Side-chain swaps in a minibinder against a GCN5 family acetyltransferase

The target is a GCN5 family acetyltransferase from Sporolactobacillus: MKWTIERIQPGDREKIIQLVINNWGSEVMVVHDECFHLAEQPGFLAKGGQQILGLLTYRIDQNTDAELLSLDSFQENVGIGSALVKRFLRIEGPKRFYLTTTNDNVRALQFYQKRGFTLCTLRRNAVQHARQLKPEIPLVAENGIPIEHELELEWFKEDDG

The starting binder has 64 residues: MYEEILRLFLKYEPKMGKRERREVIRLMERGTEGAYEYALAFLRFFERYGRASYYFNFFDFDDD

Folding the sequences together gives this model.
Amino acid sequence: MKWTIERIQPGDREKIIQLVINNWGSEVMVVHDECFHLAEQPGFLAKGGQQILGLLTYRIDQNTDAELLSLDSFQENVGIGSALVKRFLRIEGPKRFYLTTTNDNVRALQFYQKRGFTLCTLRRNAVQHARQLKPEIPLVAENGIPIEHELELEWFKEDDG
Amino acid sequence: MYEEILRLFLKYEPKMGKRERREVIRLMERGTEGAYEYALAFLRFFERYGRASYYFNFFDFDDD
């Protein structure tokens, strides 16, 4: 199936809301203990015809850096995640692009580092602190790794490269 | 542990997203102690808060 990467438009909002509710049960996502309404964020879609095949959302923070909030692909083995990230890294304005994941998320760590992100910050015991408010946060991931820390990764846009 | 996972799943799966339902089923089928513990943690989290959280790695980065 042919697909393209397109910027989220205001007319996409209702379709994105239904997509995220259908897949995740809620239009709100918690990222580093903050709540974001995914359909209200700027971002990119991977579209095949009228079908949404992938979604990336981001925000511009107070330092004008771009934070990746969510990345999801609904079709496997076609490079949608990579294409969405490449498009995100081209947005005008920000020089620093970053994201947060937890220490157990080896697949995310592999994915982003292979695409040029580098580890920049360890927030030791951040998940343990979040668990004080939300004790149902799991202690151990399916892969056997204790879920304890947040890891921030970053990518810097080159001016002349 | 399986019986509690199944009870919670049947109670809440109508309110879950499609991806979350698929992942809980996968964990139950895998059947390891770690898979059951992770599924139970997710279901108890869902029971309390009713929504997705990035602390559960059901996101799929199917690239490369």
């Amino acid at each position: 199936m042919k697909w393209t990467i397109e910027r989220i438009q205001p007319g996409d909002r209702e379709k994105i809301i239904q997509l995220v509710i259908n897949n995740w049960g809620s239009e709100v996502m918690v990222v580093h203990d903050e709540c974001f309404h995914l359909a209200e964020q700027p971002g990119f879609l991977a579209k095949g015809g009228q079908q949404i095949l992938g979604l990336l959302t981001y925000r511009i923070d107070q330092n004008t850096d771009a934070e990746l909030l969510s990345l999801d692909s609904f079709q496997e083995n076609v490079g949608i995640g990579s294409a969405l990230v490449k498009r995100f890294l081209r947005i005008e304005g920000p020089k620093r692009f970053y994201l947060t994941t937890t220490n157990d998320n080896v697949r995310a760590l592999q994915f982003y580092q292979k695409r040029g992100f580098t580890l920049c910050t360890l927030r030791r015991n951040a998940v343990q602190h979040a668990r004080q408010l939300k004790p149902e946060i799991p202690l151990v991931a399916e892969n056997g790794i204790p879920i304890e820390h947040e890891l921030e990764l970053e990518w810097f846009k080159e001016d002349d490269g | 542990m399986y019986e509690e996972i199944l009870r919670l799943f049947l109670k809440y799966e109508p309110k879950m997203g499609k991806r979350e339902r698929r992942e809980v089923i996968r964990l139950m089928e895998r059947g390891t102690e770690g898979a059951y513990e992770y599924a139970l943690a997710f279901l108890r989290f869902f029971e309390r808060y009713g929504r997705a959280s990035y602390y559960f790695n059901f996101f799929d980065f199917d690239d490369d």

All structures and binding effects here are predictions rather than measurements, and they may be mistaken.

Q: Binder Y54 rests against target V31, H32, T100 and T102 and hydrogen-bonds to H32 and E150, while binder F56 touches target P138. What does Y54I/F56V do?

A: It is predicted to weaken binding, so the starting sequence remains the working design. The variant cannot be placed reliably on the target. Smaller side chains may cover less surface, and isoleucine lacks tyrosine's hydroxyl.

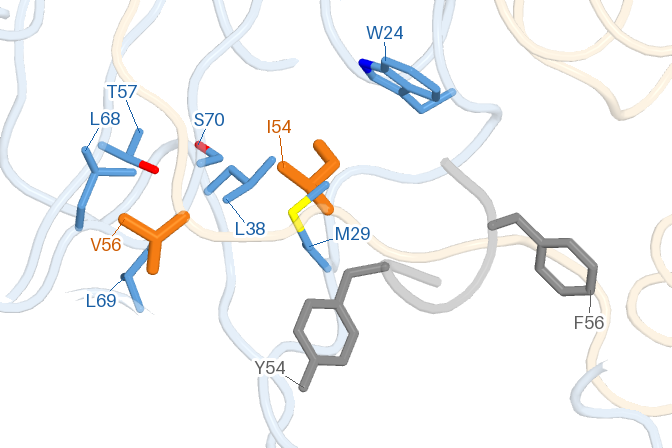
Y54I/F56V is overlaid on the earlier pose near target W24, M29 and L69, with old side chains gray, new ones orange and target residues blue. Dashes in these pictures mark polar contacts in a single prediction; the description keeps to bonds found in a majority of the models.

Q: Binder R26 forms a salt bridge with target E142, binder F56 touches target P138, and binder D60 pairs with target R107 near E76. How does R26H/F56Q/D60E fare?

A: It underperforms in silico and is dropped. Its binding position is uncertain. Mostly neutral histidine probably gives up the E142 bridge, but any of the swaps could be responsible.

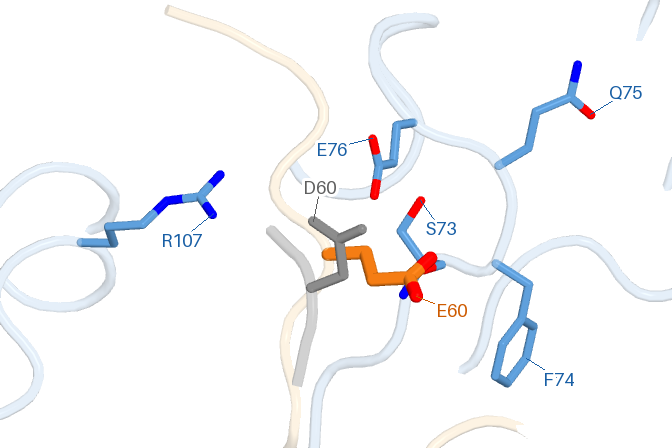
D60E is shown with target S73, E76 and R107.

Q: Binder K18, in helix 2, shares a backbone hydrogen bond with target N22, and binder loop residue R51 only grazes the target around V30. What follows from K18N/R51Y?

A: The pair is predicted to boost binding and enters the working design. N18 keeps the backbone bond, while Y51 lies against target V30 and hydrogen-bonds to K134. The tyrosine plausibly anchors a loose loop, although neither swap is tested alone.

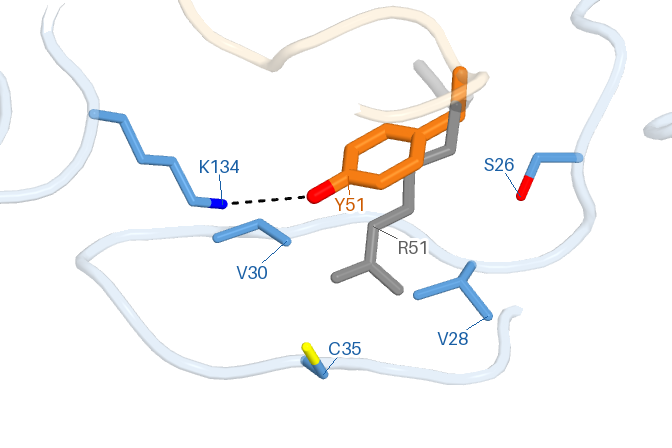
R51Y is shown with target V28, V30 and K134.

Q: Binder E20 leans on target W24, and F59, in the binder's tail, has no consistent partner in the working design. What about E20Q/F59H?

A: This variant is superior by the score and is carried forward. Q20 adds a hydrogen bond to the backbone of target W24. H59 touches target W24 and hydrogen-bonds to D72. Both new side chains can donate hydrogen bonds, which may suit these oxygen acceptors.

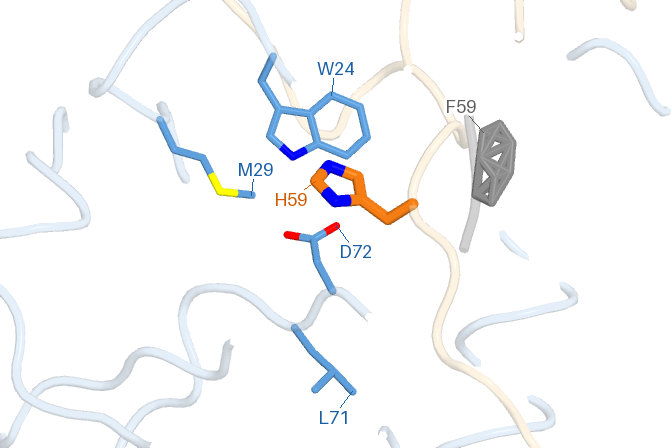
F59H is shown with target W24, L71 and D72.

Q: Binder F58, in helix 4, contacts target W24. Binder D60 bonds backbone to backbone with target S73 and pairs with R107, near acidic E76. How does F58V/D60S compare?

A: It is expected to be a much weaker binder and is discarded. No dependable complex emerges. A smaller contact with W24, loss of the salt bridge, or both could contribute.

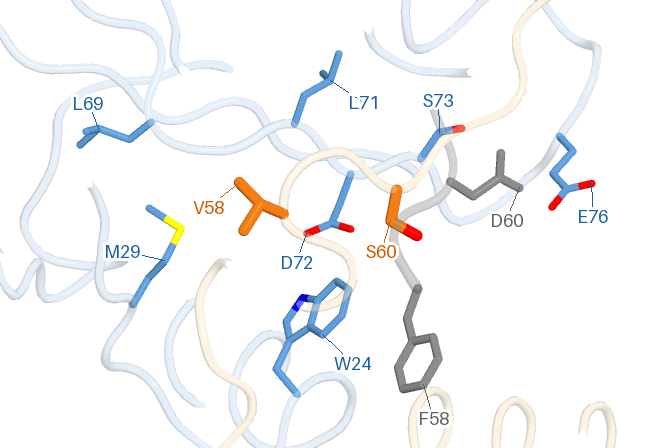
F58V/D60S is shown with target W24, D72 and S73.

Q: With binder F58 still on target W24 and binder D60 beside target S73 and R107, what does F58R/D60N do?

A: It is predicted to diminish binding sharply, so the working design stays. Without a trustworthy structure, the contacts cannot say which swap matters.

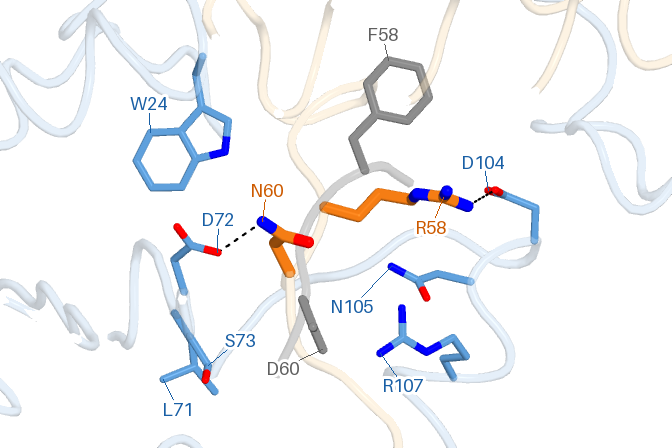
F58R/D60N is shown with target W24, D72 and R107.

Q: Binder N57 hydrogen-bonds to target D104 and N105, and its neighbor F58 touches target W24. What happens with N57Q/F58R?

A: The variant is far inferior by the score and is set aside. Its placement is unresolved. Changing adjacent contact residues may unsettle this arrangement of helix 4, which says little about either swap in other surroundings.

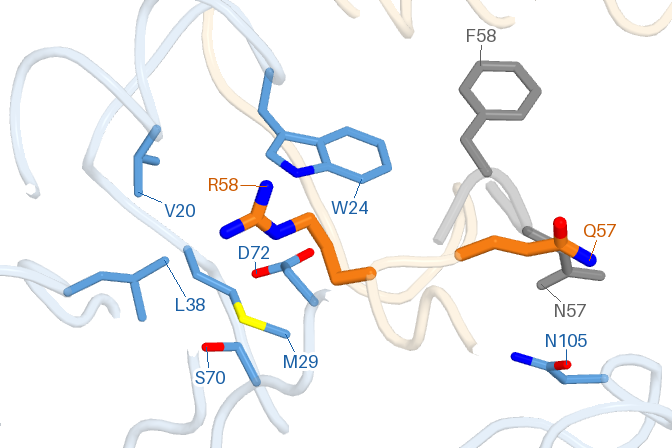
N57Q/F58R is shown with target W24, D72 and N105.

Q: Binder R19 lies against target N23 and W24, binder loop residue S53 has no lasting contact, and binder F58 touches target W24. How does R19K/S53P/F58R fare?

A: It outperforms the working design in silico and replaces it. The binder shifts on the target. K19 keeps a backbone bond to target N23 and also reaches F74 and the S73 backbone, and P53 settles against target P138. R58 touches target W24 and M29, forms a salt bridge with D72 and shares a backbone bond with L71. Since F58R also appears in two losing variants, its value probably depends on its companions, perhaps through proline stiffening the loop before helix 4.

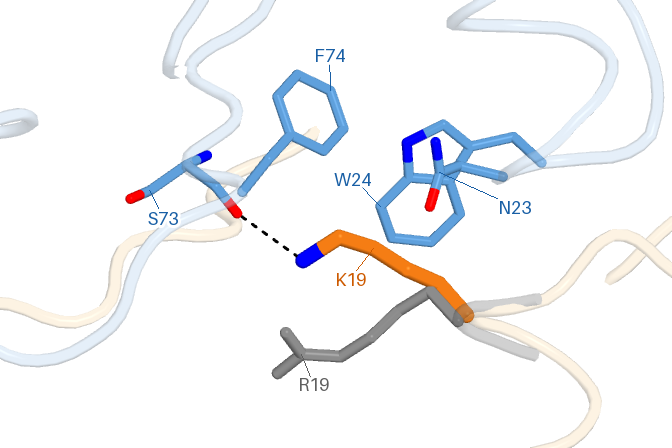
R19K is shown with target N23, W24, S73 and F74.

Q: Binder F56 now sits against target T102 and E150, and binder D62 against target E76. What does F56Y/D62K do?

A: Binding is predicted to weaken greatly, and neither swap is kept. Y56 finds no stable partner, K62 touches target Q75 and E76, and binder K19 loses its bond to target S73. The added hydroxyl may fit poorly, or the charge reversal may rearrange the tail.

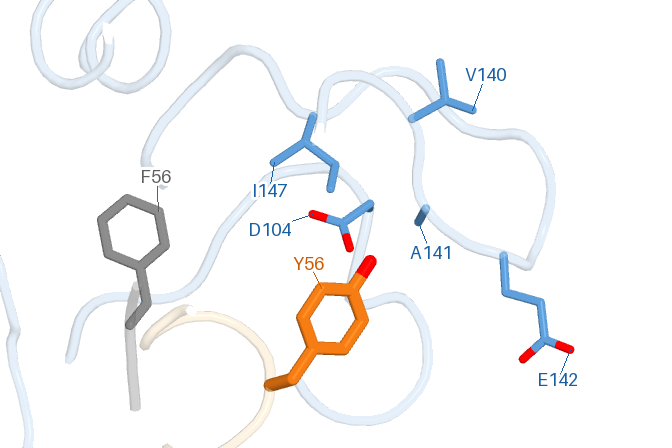
F56Y is shown near target D104, E142 and I147, with the old binder overlaid on the new pose.

Q: Binder A35 skims target E142, and binder F45 covers target K134, E136 and I137. Binder D60 now touches target W24 and makes backbone bonds with L71 and S73, close to D72. What about A35R/F45M/D60I?

A: It underperforms badly in silico and is dropped. No binding position is convincing. Losing the aromatic ring from helix 3 or crowding the tail with branched isoleucine are both possible causes.

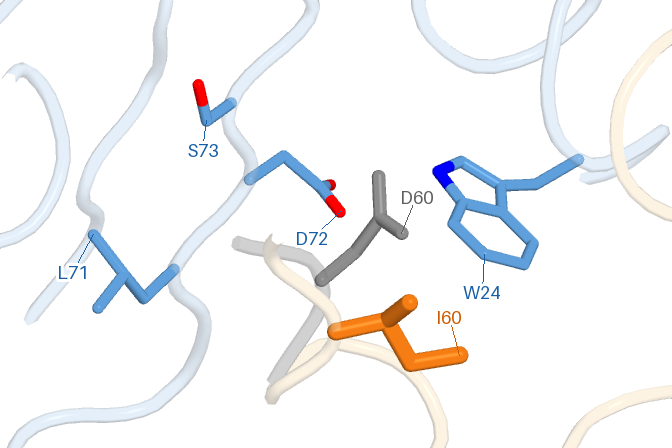
D60I is shown with target W24, L71, D72 and S73.

Q: Binder loop residue G17 lightly brushes target I21 through G25, while binder F45 rests on target K134, E136 and I137. How does G17Y/F45E compare?

A: A far weaker binder is expected, so the working design stands. The complex is uncertain, but glutamate would put negative charge near target E136, and tyrosine may not fit where glycine does.

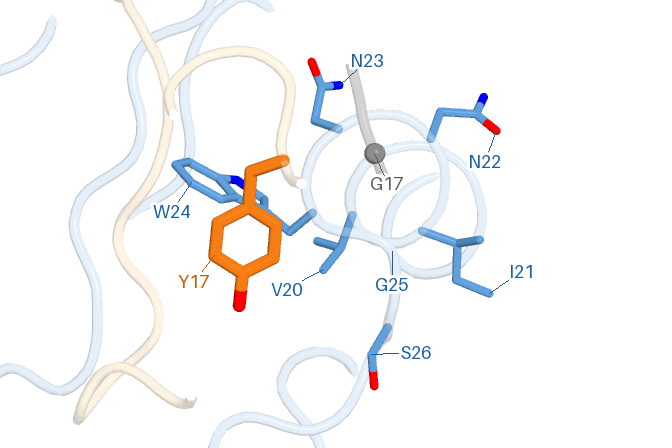
G17Y is overlaid on the earlier pose beside target N22, N23 and W24.

Q: Binder R48, in helix 3, forms a salt bridge with target E136, while binder N57 no longer has a regular partner. What follows from R48K/N57Q?

A: The pair is predicted to strengthen binding and is adopted. K48 preserves the bridge, Q57 reaches target W24 and M29, and binder K19 gains a bridge to target D72. Glutamine's extra length may be useful in the shifted arrangement, unlike in the earlier N57Q/F58R, though K48 could share the credit.

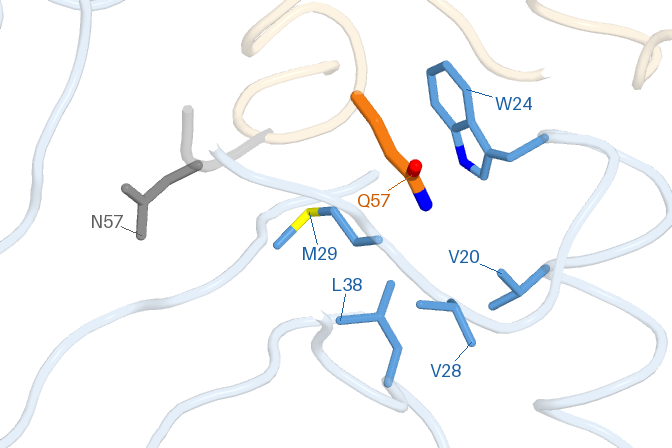
N57Q is shown near target W24 and M29, with the old binder overlaid on the new pose.

Q: Binder L27 touches target E142, binder D60 lies along target L71 to S73, and binder D63 hydrogen-bonds to the target backbone from G79 to S82. What does L27K/D60Y/D63H do?

A: It is markedly inferior by the score and is not kept. The variant has no reliable placement. Aspartate suits the exposed backbone amides where a target helix begins, and histidine may fit there poorly, but the other swaps could matter as much.

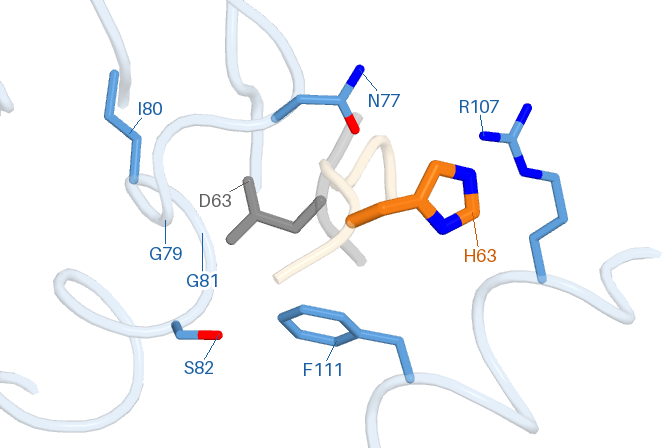
D63H is shown with target G79, I80, G81 and S82.

Q: D64, at the binder's C-terminus, forms a salt bridge with target R115. What happens with D64E?

A: Predicted binding is essentially unchanged, and D64 stays. E64 loses the bridge and merely brushes target N77, suggesting that this terminal charge pair contributes little.

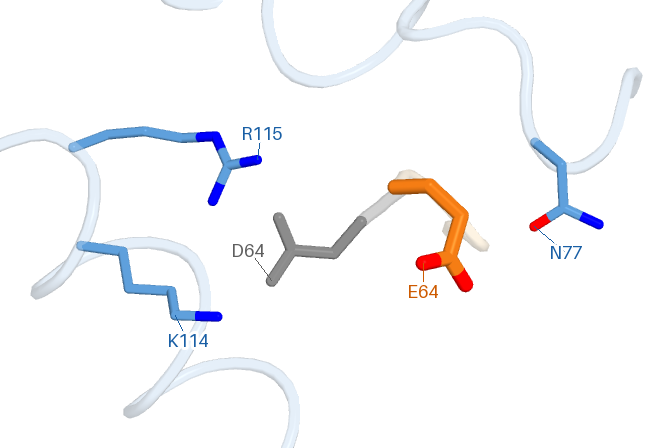
D64E is shown with target N77, K114 and R115.

Q: Binder Q57 touches target W24 and M29. Binder R58 touches target M29, now pairs with E67, and bonds to the L69 and L71 backbones. How does Q57N/R58F fare?

A: Restoring these starting residues is predicted to diminish binding greatly, so Q57 and R58 remain. N57 retains only target W24. F58 keeps target M29 and L71 but loses E67 and L69, and binder Y54 loses target H32 and T102. The longer polar side chains apparently help seat helix 4 in its present position.

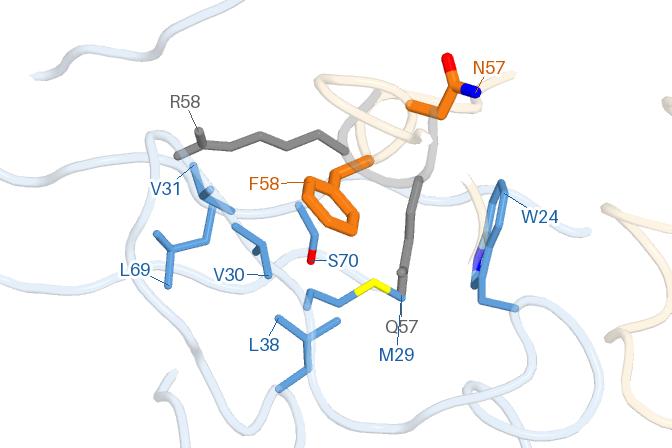
Q57N/R58F is shown with target W24, M29 and L69.

Q: Binder Q20 touches target W24 and bonds to its backbone, while binder D63 bonds to target G79 through S82. What about Q20M/D63S?

A: The variant is about level in silico, leaving the working design as it is. M20 still touches W24 without the bond, and S63 has only glancing contacts. Binder Y55 gains target P138 and I147, and binder F61 gains target Y112. These may compensate, or the lost bonds may be worth little.

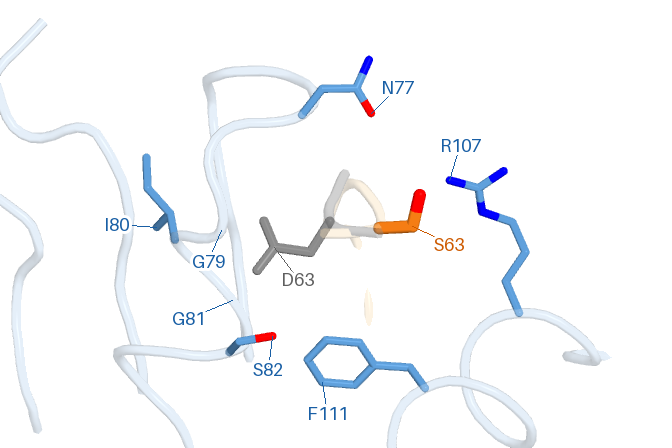
D63S is shown with target N77, G79, S82 and R107.

Q: Binder D60 touches target W24 and shares backbone bonds with L71 and S73, close to acidic D72. What does D60N do alone?

A: It is predicted to boost binding and joins the working design. N60 keeps the W24 contact and the backbone bonds. Asparagine has nearly the same shape without the charge, so relief of repulsion from target D72 is the likely reason. The losing F58R/D60N starts from an earlier arrangement, where binder D60 has a salt bridge with target R107 to lose.

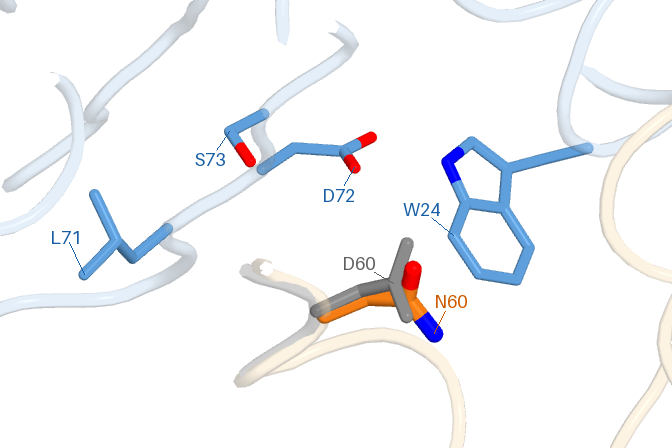
D60N is shown with target W24, L71, D72 and S73.

The best design overall carries K18N/R19K/E20Q/R48K/R51Y/S53P/N57Q/F58R/F59H/D60N and is expected to be a far stronger binder than the start: MYEEILRLFLKYEPKMGNKQRREVIRLMERGTEGAYEYALAFLRFFEKYGYAPYYFQRHNFDDD

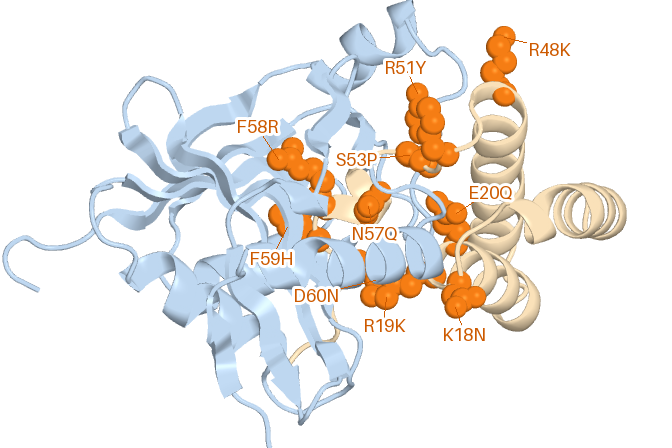
The final complex shows the target in pale blue and the binder in pale orange, with side chains that differ from the start as orange spheres.

The predictions favor a binder that surrounds target W24 and follows the strand from E67 to S73 with polar side chains. Binder K19 and R58 supply positive charge for target D72 and E67, while binder Q20, Q57 and N60 supply neutral amides around target W24. Binder H59 and F61 end up with their rings against target Y112.

Along the target loop from K134 to E142, the favored design keeps aromatic binder residues at 38, 45, 49 and 51, proline at 53, and basic residues at 26, 30 and 48 facing the target's glutamates. It also retains binder Y54 and F56. Most of these preferences rest on grouped swaps or modelled contacts alone. Binder positions 20, 63 and 64 appear to tolerate some change.

The predictions argue against negative charge at binder position 60 when it lies beside target D72, and against undoing Q57 and R58 together. Every variant that replaces binder F45, Y54 or F56 also underperforms in silico, always with more than one swap, so the predictions favor leaving those rings in place.